Engineer: The target is a BolA/IbaG family iron-sulfur metabolism protein from Bdellovibrionales.

Target sequence: MPENKNLFPEITDLGYNACSMTAEEMEKRLKATYPQSTVAVIDSRGDQHHFEIRIKAPELETKTLIERHQEIMSVFDKELKSGEIHALSIKTL

Starting antibody Fv, numbered sequentially along each chain: VH: QVQLVQSGAEVKKPGSSVKVSCKASGGSFYDPLYLYSWVRQAPGQGLEWMGGIIPAFDDTNYAQKFQGRVTITADESTSTAYMELSSLRSEDTAVYYCARSTLYHPLDVWGQGTTVTVSS VL: DIQMTQSPSSVSTSVGDRVTITCRASQDIYKHLAWYQQKPGKAPKLLIYDASSLESGVPSRFSGSGSGTDFTLTISTLQPEDFATYYCQQSLGDIYTFGGGTKVDIK

Analyst: Nothing here is measured; every structure and every effect on binding is a model's prediction.

Engineer: With H: and L: marking the heavy and light chains, and target residues unprefixed, how does L:I95S bind compared with the starting design?

Analyst: It is predicted to bind more tightly, and becomes the parent. Neither side chain at this CDR-L3 position holds a contact with the target, but L:Ser91 gains a backbone hydrogen bond with Leu65. The smaller residue may let the loop settle closer.

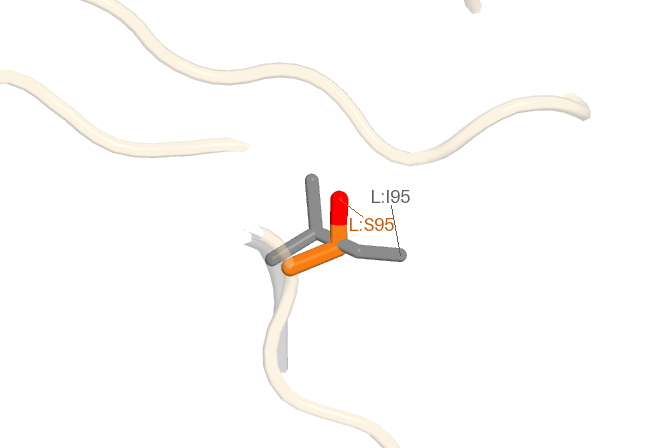
L:I95S is shown with no target residue near enough to draw; close-ups color the old side chain gray, the new one orange and target residues blue. In every panel, a dashed line is a polar contact in that particular model; a bond that most other predictions lack is treated as absent in the text.

Engineer: Tighter or looser after H:D31S, H:F57T and H:D58G?

Analyst: Tighter, by prediction, so all three carry forward. In CDR-H2, H:Phe57 lies against His69, Met73 and Leu80, its backbone paired with Leu88. H:Thr57 keeps Met73, hydrogen-bonds to His69 and pairs with Ile90 instead, plausibly a better fit along the target's strand. H:Gly58 gives up only a grazing contact with Arg45, and H:31 makes none before or after. The credit cannot be divided.

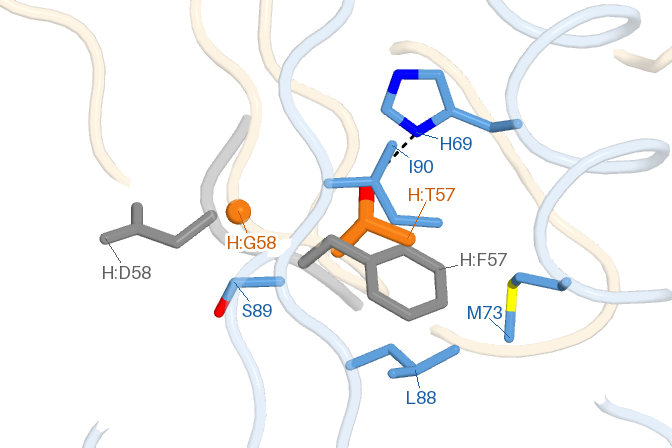
H:F57T and H:D58G appear near His69, Met73, Leu88 and Ile90, with the old binder laid onto the new pose.

Engineer: Were the binder to carry H:L35F and H:A56G, how would it fare?

Analyst: Likely far worse than the parent. H:Leu35 in CDR-H1 rests on Ile66, and phenylalanine reaches Leu65 too, while glycine drops H:Ala56's faint contact with Leu88. H:Leu33 loses His69 and Met73, and H:Thr57 loses its hydrogen bond to His69. Either a crowding ring or a floppier CDR-H2 could be responsible.

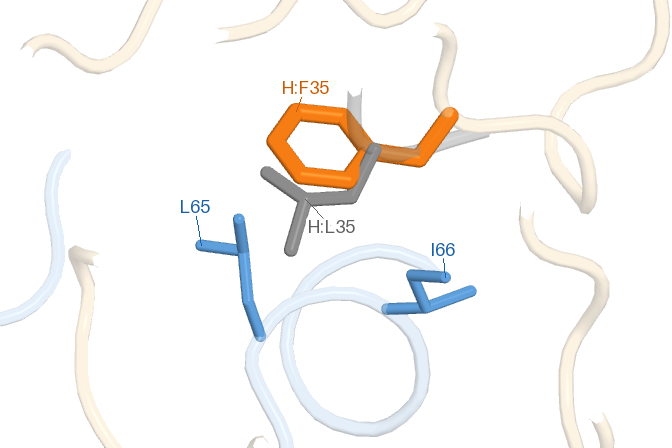
H:L35F is shown beside Leu65 and Ile66.

Engineer: Does the variant with H:A56T and H:T60I bind more tightly or more loosely?

Analyst: More tightly in the prediction, making it the new parent. Where H:Ala56 just brushes Leu88, threonine sits against Met73. H:Ile60 keeps the backbone hydrogen bond that H:Thr60 makes to Lys91. Both new residues are beta-branched and may steady an extended CDR-H2, though neither is tried alone.

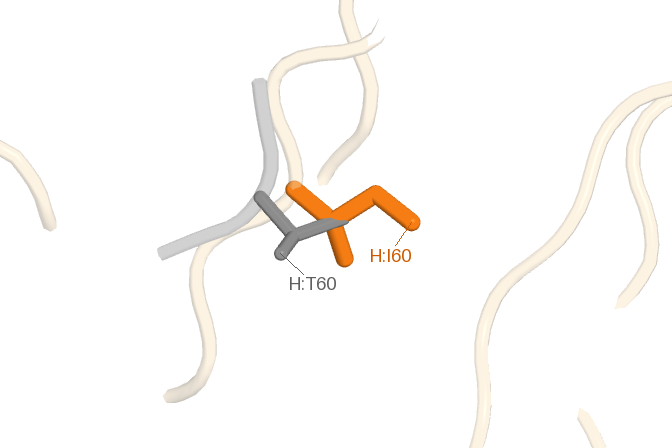
H:T60I is shown with no target residue close enough to draw.

Engineer: Describe how the variant with H:S101A and L:L92F binds.

Analyst: It is predicted to bind more weakly than the parent. H:101 in CDR-H3 only skims Ile66 either way. L:Leu92 touches Thr62 and hydrogen-bonds to Arg68 through its backbone; phenylalanine adds Lys63 but loses that bond. The larger ring may bring little benefit against this polar loop.

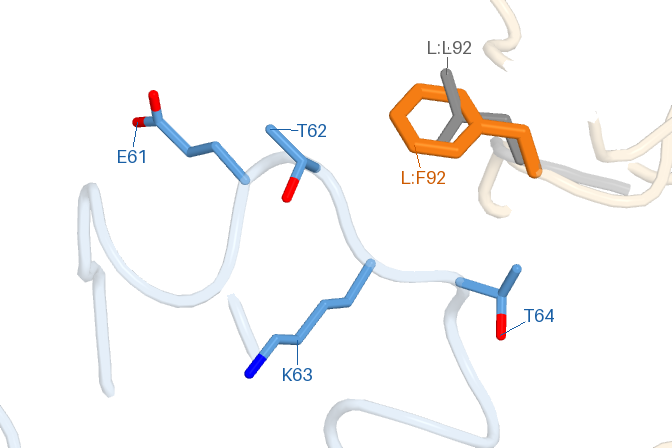
L:L92F appears near Thr62 and Lys63, with the old binder laid onto the new pose.

Engineer: Tighter or looser with H:S101A, H:Y104E and L:L92F?

Analyst: Looser, as modelled. H:Ala101 still skims Ile66, and H:104 in CDR-H3 stays off the target as tyrosine or glutamate. L:Phe92 spreads across Glu61, Thr62 and Lys63, again without the Arg68 bond. Touching more of the target need not mean a better fit.

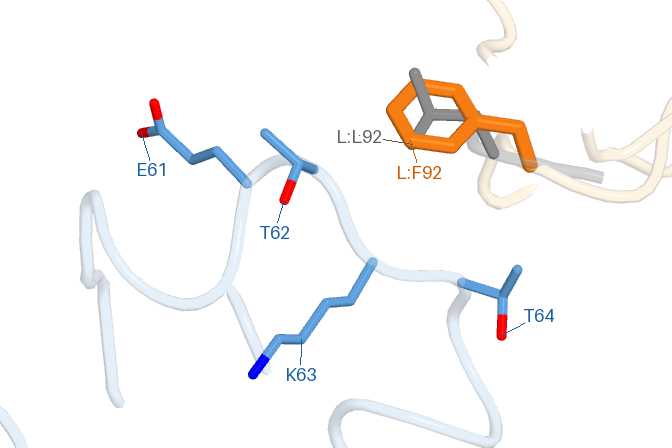
L:L92F is shown with Glu61, Thr62, Lys63 and Thr64.

Engineer: How would the binder fare with L:Y30N?

Analyst: Likely worse than the parent. L:Tyr30 in CDR-L1 leans on Thr62, whereas asparagine makes no lasting contact. As this is the only mutation, it suggests the ring's reach and broad face are useful here.

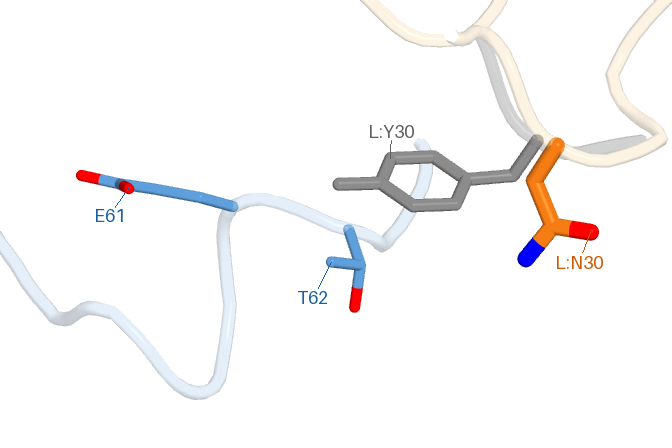
L:Y30N is shown near Glu61 and Thr62.

Engineer: Do H:Y104E and L:Y30N together tighten or loosen binding?

Analyst: They are predicted to loosen it. L:Asn30 again gives up Thr62, and H:Glu104, like the tyrosine it replaces, finds no partner on the target. The light-chain mutation probably accounts for the loss.

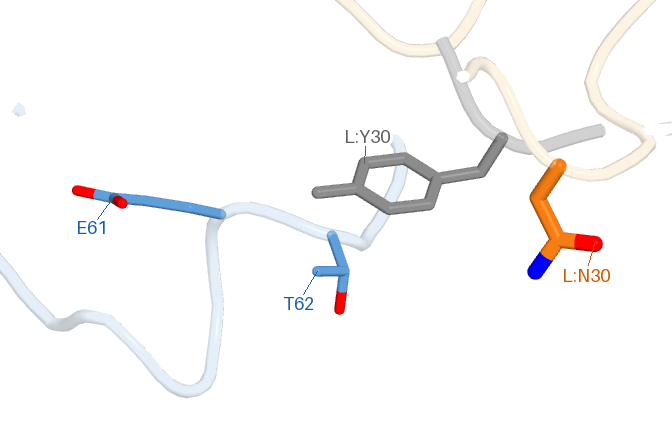
L:Y30N is shown beside Glu61 and Thr62.

Engineer: Describe binding with H:Y104E, L:L92F and L:S95V.

Analyst: The computed binding is about the same as the parent's, and the parent stays. L:Phe92 again trades the Arg68 bond for Glu61 and Lys63, while H:104 and L:95 remain out of contact. L:Val95 might compensate by shaping CDR-L3, but the contacts do not explain the result.

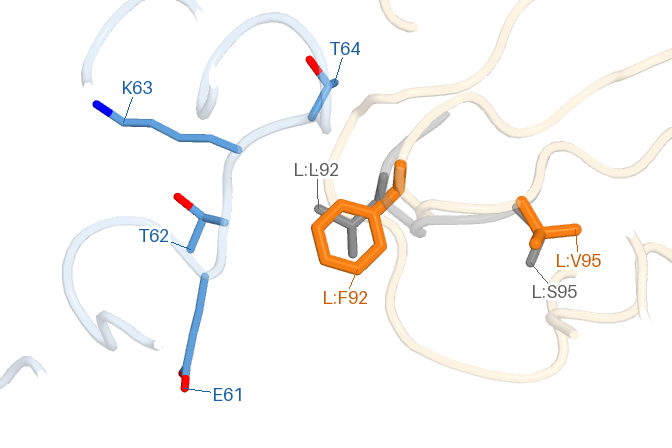
L:L92F and L:S95V are shown with Glu61, Thr62, Lys63 and Thr64.

Engineer: Tighter or looser after H:I54Q, H:I60V and L:Y30L?

Analyst: Far looser by prediction, with no reliable bound arrangement from which to read new contacts. In the parent, H:Ile54 nestles against Leu65 and His69, H:Ile60's backbone bonds to Lys91, and L:Tyr30 covers Thr62. A polar glutamine beside Leu65 is a plausible cause, but the other mutations may contribute.

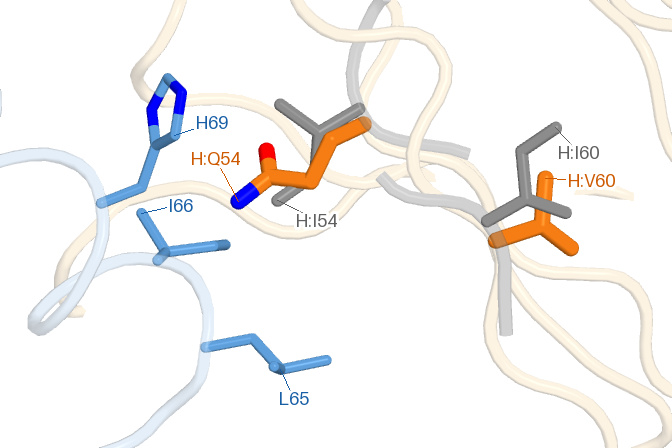
H:I54Q and H:I60V are shown with Leu65, Ile66 and His69.

Engineer: Were it to carry H:Y30S and L:L92F, how would it do?

Analyst: Likely far worse than the parent. L:Phe92 adds Glu61 and Lys63 and this time keeps the Arg68 bond, so losing that bond cannot explain every setback with this mutation. H:30 in CDR-H1 stays off the target, yet H:Ile54 loses Leu65, and H:Thr57 drops its His69 hydrogen bond and switches its backbone pairing from Ile90 to Leu88. H:Tyr30 may support the heavy-chain loops indirectly.

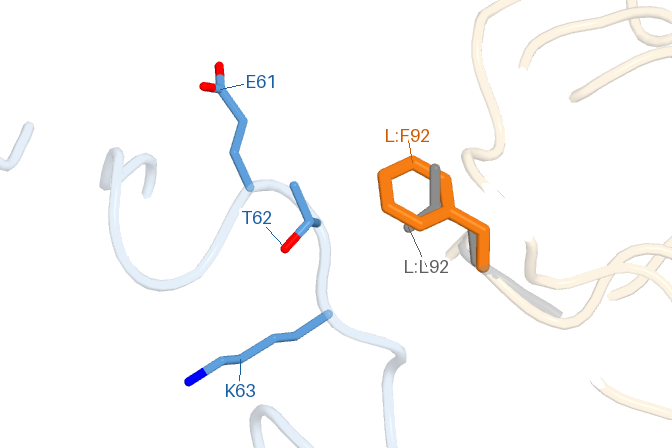
L:L92F appears near Glu61, Thr62 and Lys63, with the old binder laid onto the new pose.

Engineer: Is binding tighter or looser when H:Y30S comes with H:S101A?

Analyst: Looser, according to the prediction. H:Ser30 makes no contact, and H:Ala101 brushes Ile66 as serine does. Again H:Ile54 leaves Leu65 and H:Thr57 loses its pairing with Ile90. Seeing the same disturbance with a different partner mutation points toward H:Y30S.

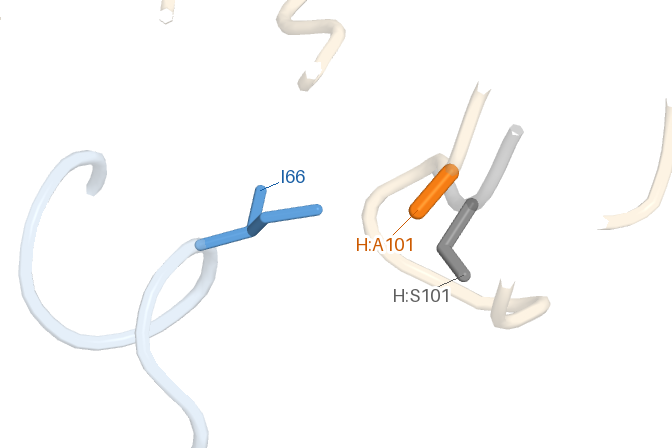
H:S101A is shown next to Ile66.

Engineer: Describe how the variant with H:T57S, L:H32P and L:D94E binds.

Analyst: It is expected to bind far more weakly. H:Ser57 keeps the bonds to His69 and Ile90 and adds one to Ser89, but without threonine's methyl it loses Met73. L:Pro32 still touches Thr64 but cannot donate L:His32's hydrogen bond to the Thr62 backbone. L:Glu94 loses L:Asp94's salt bridge with Arg68 despite the same charge, so length may matter. Any of these losses could contribute.

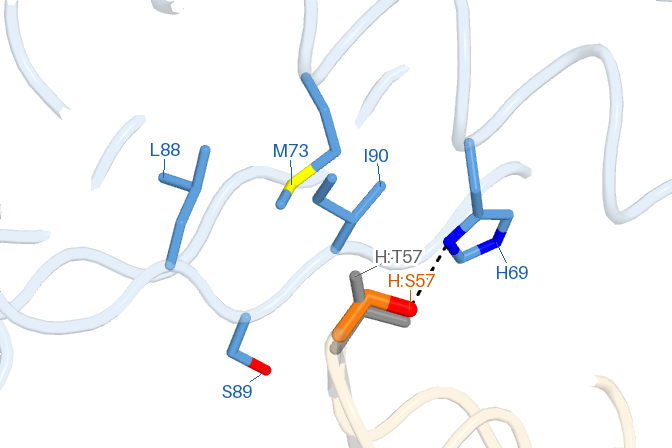
H:T57S is shown with His69, Met73, Ser89 and Ile90.

Engineer: Tighter or looser after H:L103N?

Analyst: Far looser, as computed. H:Leu103 in CDR-H3 lies against Ile66 and Glu67 on the target's helix. Asparagine keeps Ile66 and hydrogen-bonds to Gln70 but leaves Glu67, while H:Thr57 loses its His69 bond and slips from Ile90 to Leu88. The new polar bond seems a poor substitute for a hydrophobic anchor.

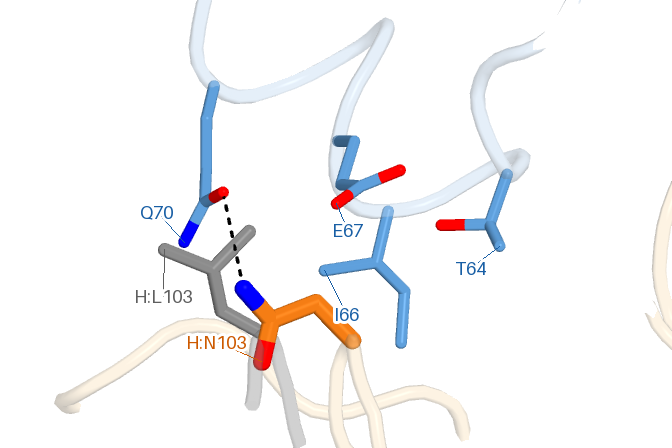
H:L103N is shown with Thr64, Ile66, Glu67 and Gln70.

Engineer: How would it fare with just H:S101A and H:Y104E?

Analyst: Likely on par with the parent, which stays. The slight contact between H:101 and Ile66 persists, and H:104 remains off the target. The pair appears tolerated, which suggests that L:L92F causes the loss when all three are combined.

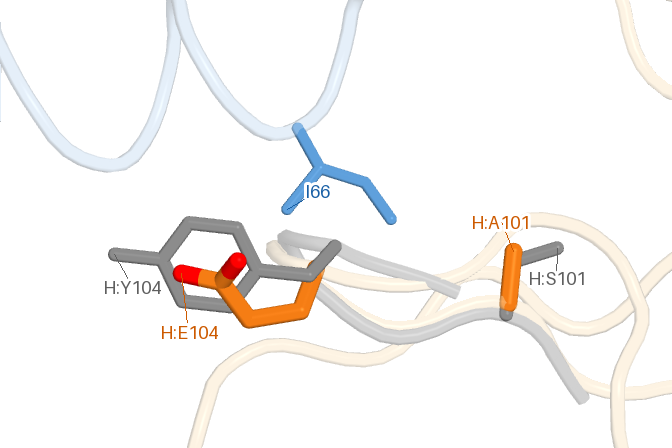
H:S101A and H:Y104E are shown with Ile66.

Engineer: Does the variant with H:T57L and L:H32E bind more tightly or more loosely?

Analyst: Far more loosely in the prediction. H:Leu57 resembles the original phenylalanine, touching His69, Met73 and Leu80 and pairing with Leu88, without threonine's bonds to His69 and Ile90. L:Glu32 keeps Thr64, loses the Thr62 bond and brings a negative charge near Glu67. Both the shifted pairing and the repulsion could hurt.

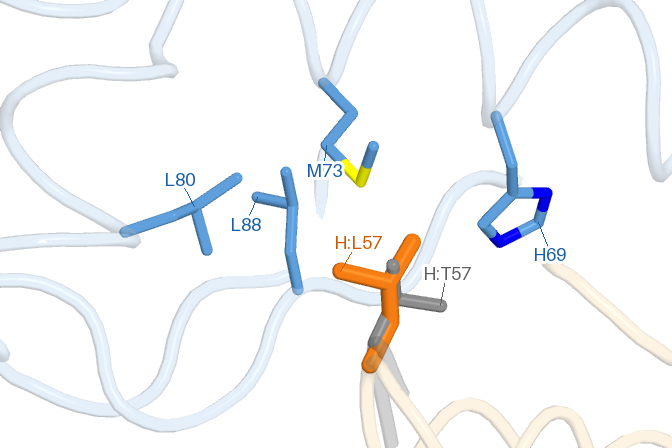
H:T57L appears with His69, Met73, Leu80 and Leu88, with the old binder laid onto the new pose.

Engineer: Which design is best overall?

Analyst: The parent from round four, carrying L:I95S, H:D31S, H:A56T, H:F57T, H:D58G and H:T60I. It is predicted to bind far better than the start, with a confidently modelled interface.

Its sequence: VH: QVQLVQSGAEVKKPGSSVKVSCKASGGSFYSPLYLYSWVRQAPGQGLEWMGGIIPTTGDINYAQKFQGRVTITADESTSTAYMELSSLRSEDTAVYYCARSTLYHPLDVWGQGTTVTVSS VL: DIQMTQSPSSVSTSVGDRVTITCRASQDIYKHLAWYQQKPGKAPKLLIYDASSLESGVPSRFSGSGSGTDFTLTISTLQPEDFATYYCQQSLGDSYTFGGGTKVDIK

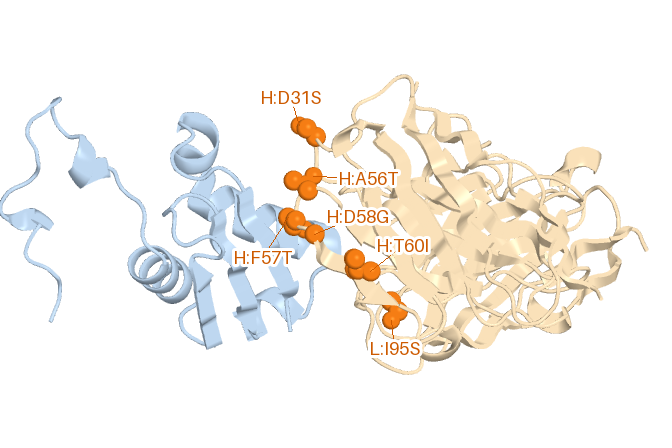
The whole final complex shows the target in pale blue, the binder in pale orange and side chains that differ from the start as orange spheres.

Engineer: What does this target want from a binder?

Analyst: The predictions favor hydrophobic side chains against the helix from Leu65 to Met73: leucines at H:33, H:35 and especially H:103, and isoleucine at H:54. In CDR-H2 they favor threonine at H:56 against Met73 and at H:57, bonding to His69 and pairing with Ile90, while H:Asp59, H:Asn61 and the H:60 backbone engage Lys91. On the light chain, they favor a ring at L:30 and leucine at L:92 against Thr62, a hydrogen-bond donor at L:32, and a short acid at L:94 for Arg68.

They disfavor asparagine at H:103 or L:30 and give no support for phenylalanine at L:92. From combined mutations, they more tentatively warn against extra bulk at H:35, a polar residue at H:54, proline or an acid at L:32, and shrinking H:Tyr30, which seems to matter without touching the target.